# Exploring a nanobody interface on a PadR-like transcriptional regulator

The surface this nanobody covers centres on a helix of its target, a PadR-like family transcriptional regulator from Halorientalis. A glycine and a proline lie exposed there among histidine, tyrosine and arginine side chains, with glutamates further along the helix and an arginine-bearing loop to one side.

Target sequence: MSQSESPTHDDVSATDLSTFEKEVLFAITEIEAAGDEPYGLAIKSRLEDQLKMDVNHGRLYPNLDELVERGLIEKSELDKRTNEYSLTGAGKQLITEYAQRLEALAEKL

Starting nanobody sequence: EVQLLESGGGEVQPGGSLRLSCAASGFILSDDDMSWYRQAPGKQREWVSVIDSDGGTDYAESVKGRFTISRDNAKNTLYLQMSSLRAEDTAVYYCARGRFSDGQFSILSWGQGTLVTVKP

The structures and binding effects here are all computed rather than measured, so treat them as presumably sensible guesses. Numbering runs sequentially along each chain and follows no antibody scheme.

In the starting model, the binder's framework residues Y37 and W47 lie against target P62, and its CDR2 meets target N56, G58 and R59. Binder D33 in CDR1 hydrogen bonds to target H57. CDR3 sets F100 and F105 against target H57 and Y61 and reaches across to target R81. Each variant is made from, and compared with, the best design so far, which I call the incumbent.

## V50T

V50T is worth a look, because it is predicted to impair binding severely. Binder V50, in CDR2, rests against target G58, and with threonine there the complex has no reliable pose. Threonine is about the size of valine but trades a methyl for a hydroxyl, which may be costly to bury against a glycine. The starting design remains the incumbent.

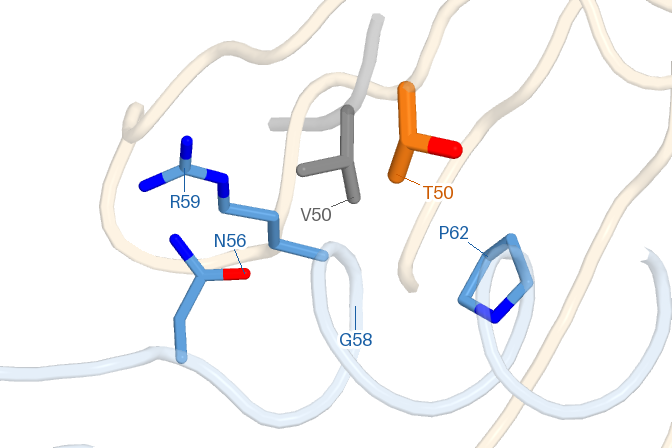
V50T is shown with the old side chain in gray, the new one in orange, and target N56, G58, R59 and P62 in blue. Throughout, dashed lines are the polar contacts of just the one model drawn; some don't hold up in repeat predictions, and the text doesn't count them.

## D52H

The predicted effect of D52H on binding, judged against the incumbent, is a large reduction. Binder D52, in CDR2, hydrogen bonds to target N56. The histidine variant cannot be placed with confidence, so its contacts are unknown, but a short carboxylate plausibly suits the asparagine amide better than a bulky ring does. D52 stays.

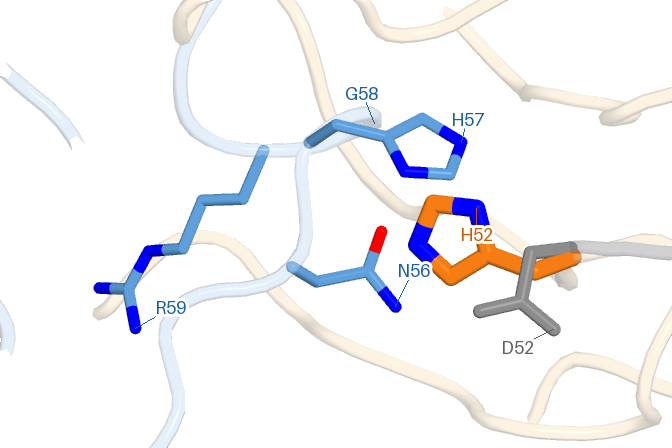
The D52H variant is laid onto the earlier design's pose, beside target N56, H57, G58 and R59.

## F100V

F100V greatly weakens predicted binding. The phenylalanine in the binder's CDR3 touches target L41, H57 and Y61, whereas the valine variant yields no trustworthy arrangement. Valine is still hydrophobic, but it is short and branches next to the backbone, so it may fail to reach this patch. It is not kept.

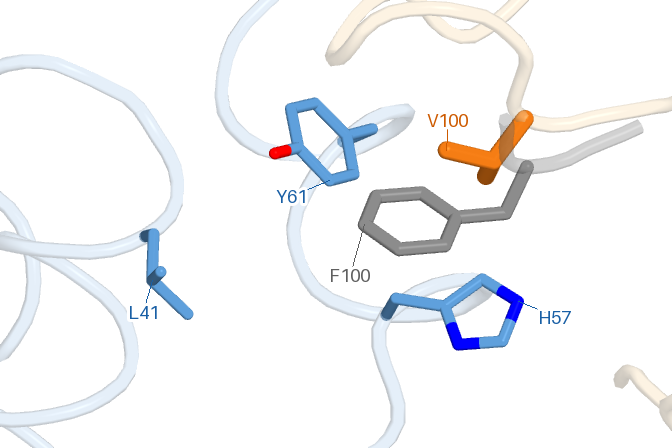
F100V is shown with target L41, H57 and Y61.

## F100L

F100L deserves attention, because it sharply impairs modelled binding. Leucine extends further than valine, yet this variant also lacks a dependable pose, leaving no way to tell what replaces the ring's contacts with target L41, H57 and Y61. The starting design seems to rely on something phenylalanine supplies, and it remains the incumbent.

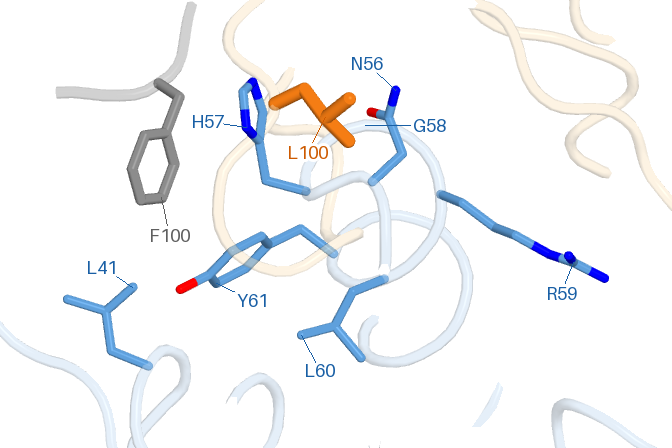
The F100L variant is overlaid on the earlier design's pose, with target L41, H57 and Y61 among the residues drawn.

## V50S

Against the incumbent, the computed effect of V50S is a large loss of binding. Serine is smaller and more polar than the valine that covers target G58, and the variant's placement is uncertain. Taken with threonine, this suggests that binder position 50 needs a nonpolar surface. Valine is retained.

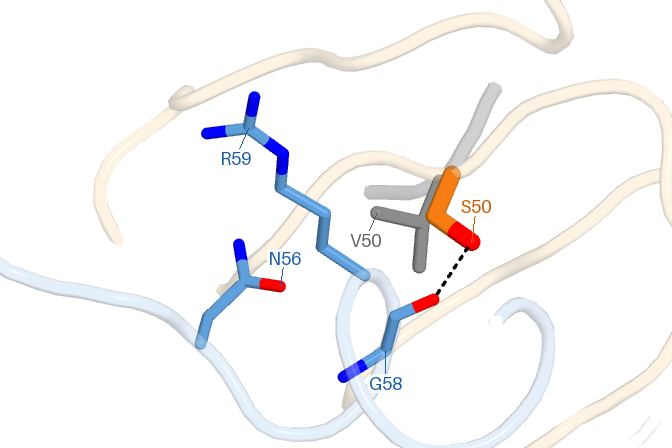
V50S is shown near target N56, G58 and R59.

## F105W

F105W improves predicted binding. Binder F105, in CDR3, lies across target H57, G58, Y61 and P62. Tryptophan keeps G58, Y61 and P62 but gives up H57, and the backbone of binder G103 loses its hydrogen bond to target Y61.

Those losses do not explain a gain. One possibility is that the broader indole better covers the shallow spot that glycine leaves on the target helix. F105W is carried forward as the new incumbent.

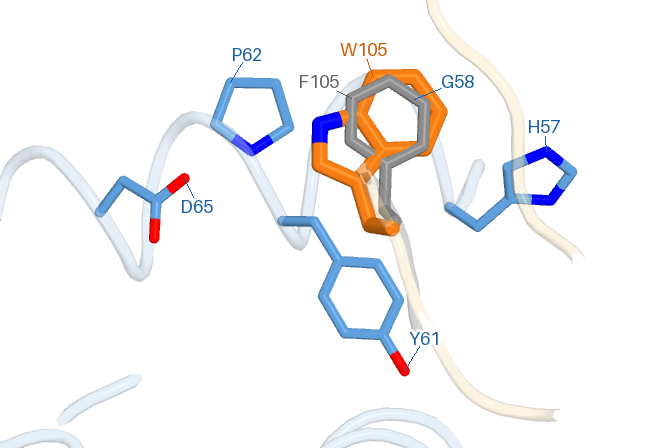
F105W is shown against target H57, G58, Y61, P62 and D65.

## D58Q

D58Q is worth examining, because it leaves predicted binding about where it is. Binder D58, in CDR2, forms a salt bridge with target R59. Glutamine loses the charge pairing but still touches R59, adds contact with target V55 and N56, and hydrogen bonds to the N56 side chain and the backbone of target D54 and N56. Binder V50 also gains contact with N56. The new interactions may simply offset the lost salt bridge, and the incumbent keeps D58.

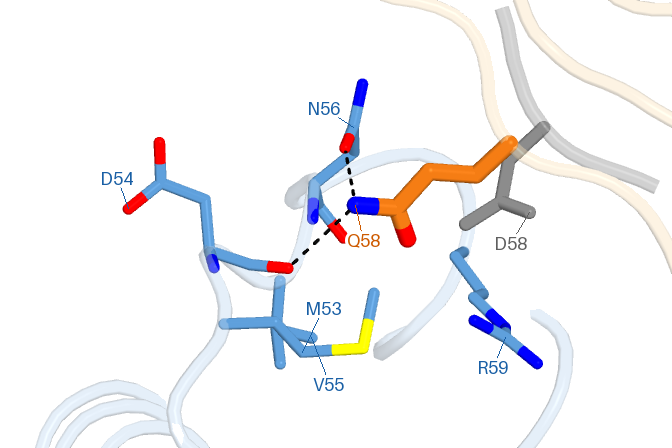
D58Q is shown with target M53, D54, V55, N56 and R59.

## V50R/G56Q

The modelled effect of V50R/G56Q, relative to the incumbent, is a steep drop in binding. Before these CDR2 replacements, binder V50 sits on target G58 and binder G56 only grazes target N56. Afterwards there is no credible pose. A long, charged arginine would conflict with the apparent nonpolar preference at position 50, but removing a glycine could also strain the loop, so neither can be blamed alone. Both are dropped.

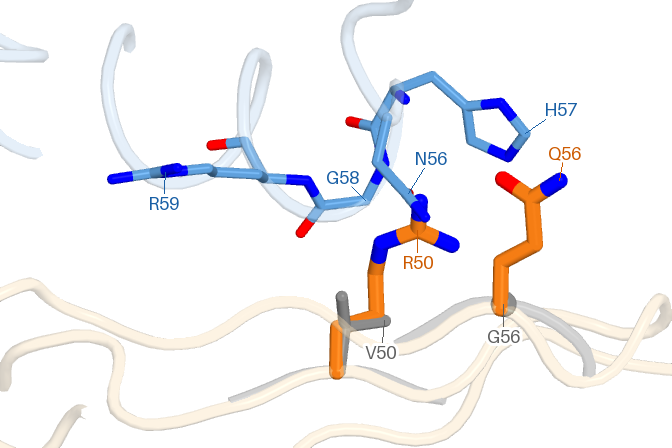
The V50R/G56Q variant is laid onto the earlier design's pose, near target N56, H57, G58 and R59.

## Y59Q

Y59Q has essentially no effect on predicted binding. This CDR2 position of the binder only brushes target R59, whether it holds tyrosine or glutamine, which probably explains the tolerance. Elsewhere, binder Q44 loses contact with target E69 and binder Q104 loses its hydrogen bond to the target R81 backbone, at no evident net cost. The incumbent is unchanged.

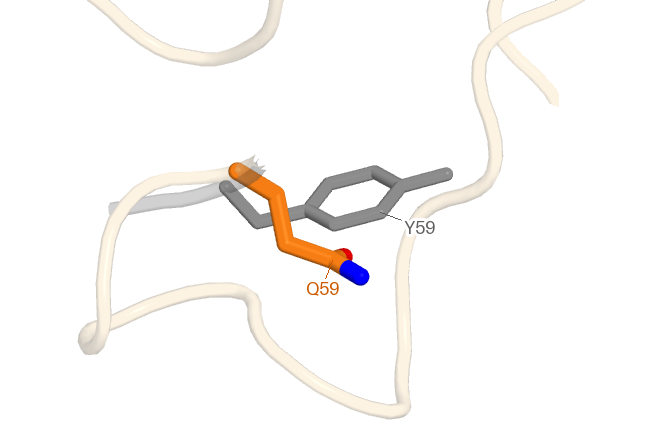
Y59Q is shown with no target residue close enough to be drawn.

## F100S

F100S merits a look, because it is expected to impair binding heavily. Where phenylalanine spans target L41, H57 and Y61, serine scarcely reaches H57. Binder D33 gains packing against that histidine, but this apparently cannot make up for leaving the hydrophobic patch uncovered. The replacement is discarded.

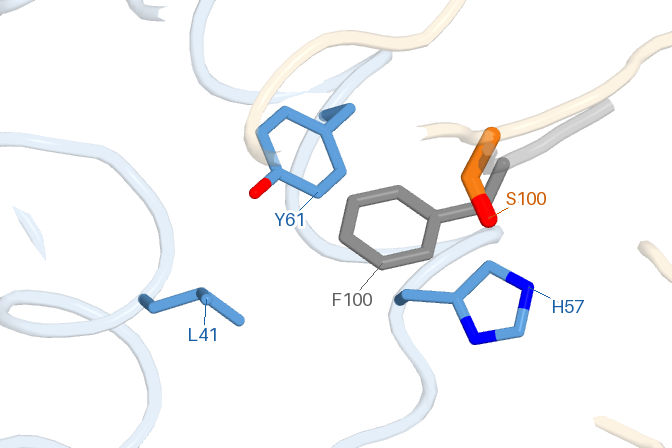
F100S is shown beside target L41, H57 and Y61.

## D33Q

Judged against the incumbent, the predicted effect of D33Q on binding is neutral. This CDR1 residue exchanges a hydrogen bond to target H57 for one to the backbone of target G58, while binder V50 picks up contact with target N56. The negative charge thus seems dispensable when a neutral side chain finds another partner. With no clear gain, D33 stays.

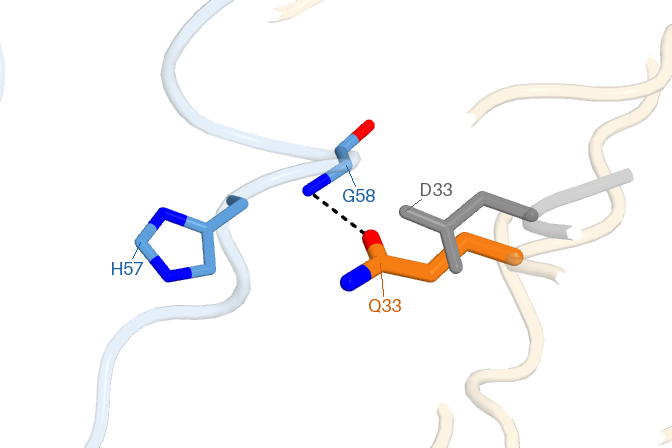
D33Q is shown with target H57 and G58.

## D58W/Q104H

D58W/Q104H strongly weakens computed binding. Tryptophan at binder position 58 leans on target N56 and abandons both the packing and the salt bridge with target R59. In CDR3, histidine preserves Q104's packing on target R81 and its hydrogen bond to that residue's backbone, but loses a hydrogen bond to target N83. Both sites give up polar interactions, so either could be responsible. Neither replacement is kept.

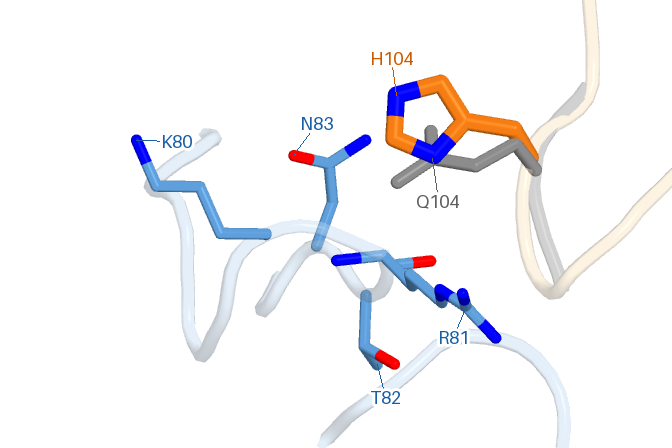
The Q104H replacement is shown with target K80, R81, T82 and N83.

## F100R

F100R is of interest, because it is predicted to impair binding. Arginine lies against target H57 and hydrogen bonds to it, but phenylalanine's contacts with target L41 and Y61 disappear. The penalty is milder than with serine, perhaps because the long side chain still engages the histidine. The incumbent stands.

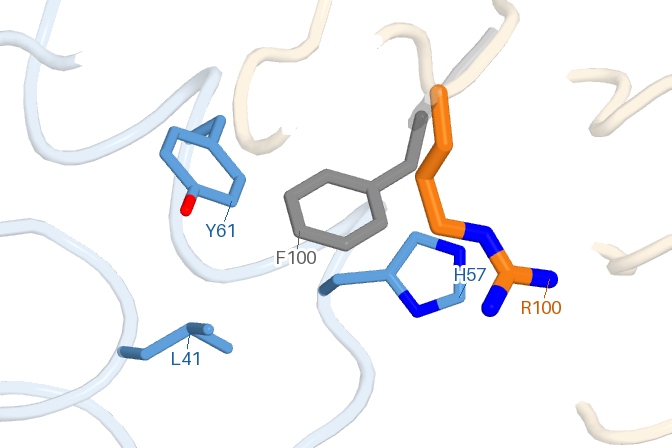
F100R is shown near target L41, H57 and Y61.

## Q104W

The effect of Q104W on modelled binding, compared with the incumbent, is a reduction. Binder Q104 rests on target R81 and hydrogen bonds to its backbone and to target N83. Tryptophan touches both residues without those bonds, and binder Q44 loses contact with target E69. The large, rigid ring apparently does not repay what is lost, and it is not adopted.

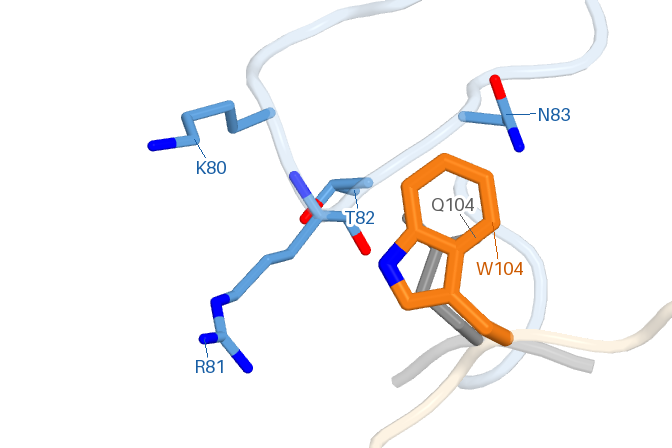
Q104W is shown beside target K80, R81, T82 and N83.

## D52K

D52K weakens predicted binding by a wide margin. Like aspartate, lysine hydrogen bonds to target N56, and it even adds packing there, so the contacts do not explain the result. Extra bulk would fit both this and the histidine variant, and a positive charge may also be unwelcome in a loop that faces target R59. The binder keeps D52.

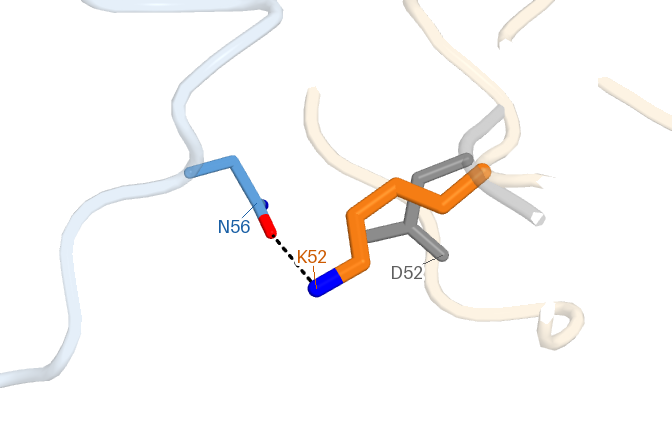
D52K is shown with target N56.

## D58E/F100Y

D58E/F100Y is worth a look, because it impairs computed binding. Glutamate at binder position 58 keeps the salt bridge and packing with target R59, and adds contact with target N56 and a hydrogen bond to its backbone. Tyrosine at binder position 100 holds target H57 and Y61 but loses L41. The added hydroxyl may fit poorly, or the longer acid may be costlier to hold in place, and this pair cannot separate the two. Both are left behind.

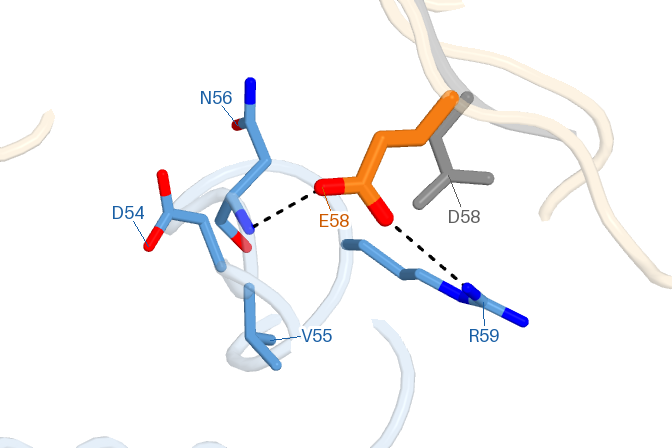
The D58E replacement is shown with target D54, V55, N56 and R59.

## F100L with W105 present

The predicted effect of F100L on binding, judged against the incumbent that now carries W105, is an improvement. Leucine keeps contact with target H57 and Y61 while letting go of L41. Binder D33 gains packing against H57, and binder Q104 loses its hydrogen bond to the target R81 backbone.

The same replacement fares very badly in the starting design, and the two leucine variants differ only at position 105. Since binder residues 100 and 105 both meet target Y61, a larger residue at one may favor a smaller one at the other, although the contacts do not establish this. F100L/F105W becomes the incumbent.

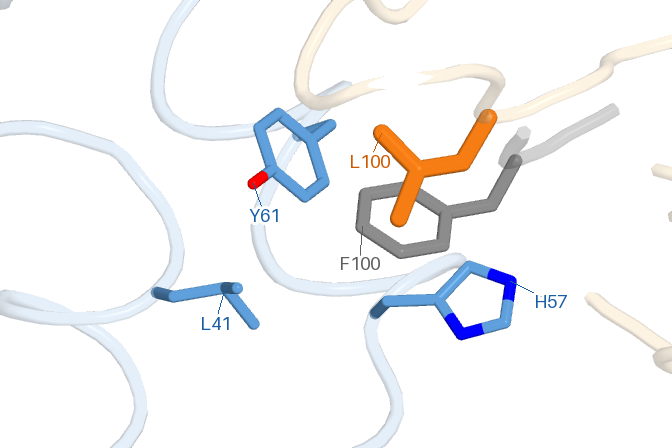
F100L is shown against target L41, H57 and Y61.

## G103E/Q104I

G103E/Q104I improves modelled binding. Binder G103, in CDR3, makes only glancing contact with target R81 and N83. Glutamate reaches target L41 and T82 and hydrogen bonds to the L41 backbone and to target Y61, while its own backbone pairs with that of R81.

Next door, binder Q104 touches R81 and, in this incumbent, hydrogen bonds to the target K80 backbone. Isoleucine gives up that bond and lies against target R81, T82 and N83. Binder W105 also gains contact with target H57. CDR3 appears to fit more fully between the target's helix and loop, though neither replacement can take the credit alone. Both join the incumbent.

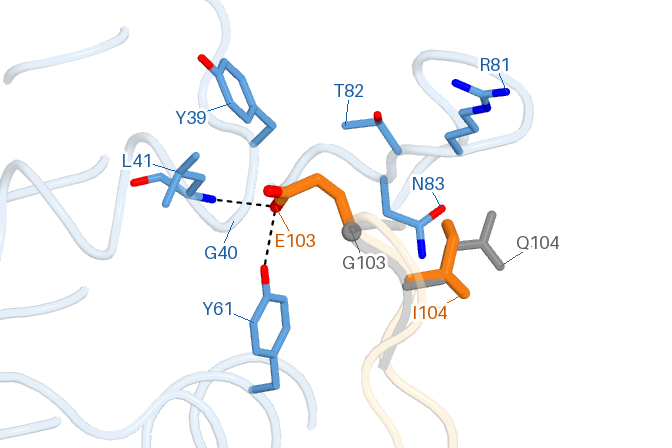
G103E/Q104I is shown with target L41, Y61, R81, T82 and N83 among the residues drawn.

## D33K

D33K deserves a look, because it is predicted to impair binding greatly. Binder D33 both touches and hydrogen bonds to target H57, and the lysine variant has no reliable pose. Aspartate and the tolerated glutamine can each accept a hydrogen bond, whereas lysine's side chain only donates and brings a positive charge, which may account for the difference. D33 is retained.

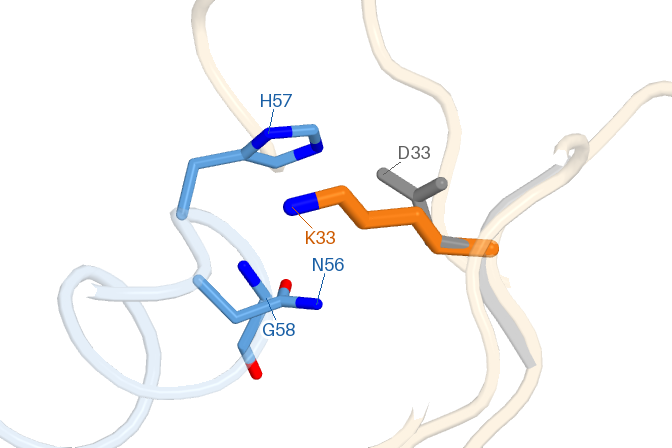
The D33K variant is laid onto the earlier design's pose, near target N56, H57 and G58.

## The resulting design: F100L/G103E/Q104I/F105W

The best design overall has this sequence: EVQLLESGGGEVQPGGSLRLSCAASGFILSDDDMSWYRQAPGKQREWVSVIDSDGGTDYAESVKGRFTISRDNAKNTLYLQMSSLRAEDTAVYYCARGRLSDEIWSILSWGQGTLVTVKP

It is predicted to bind far better than the starting nanobody, and its interface is modelled with confidence. All the retained replacements lie in CDR3.

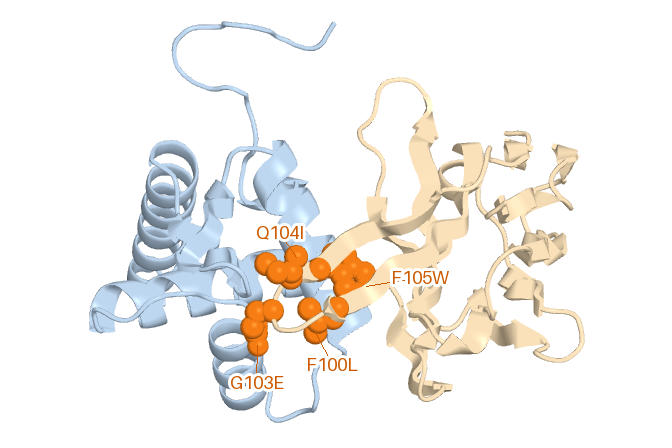
The whole final complex is shown with the target in pale blue, the binder in pale orange and the F100L/G103E/Q104I/F105W side chains as orange spheres.

## What this target wants from a binder

The predictions favor hydrophobic cover for the target helix at H57, G58, Y61 and P62. The binder provides it with tryptophan at 105, leucine at 100 and valine at 50, alongside the unvaried framework residues Y37 and W47. Leucine is favored only with W105 present, so positions 100 and 105 are best chosen together. Toward target L41 and R81 through N83, the favored pairing is a hydrogen-bonding glutamate at binder position 103 with a nonpolar isoleucine at 104.

Around that core, the models favor hydrogen bond acceptors on the binder: D33 for target H57, D52 for target N56 and D58 for target R59. Glutamine does about as well at 33 or 58. They argue against polar residues at binder position 50, histidine or lysine at 52, lysine at 33, short or charged side chains at 100, and tryptophan at 104.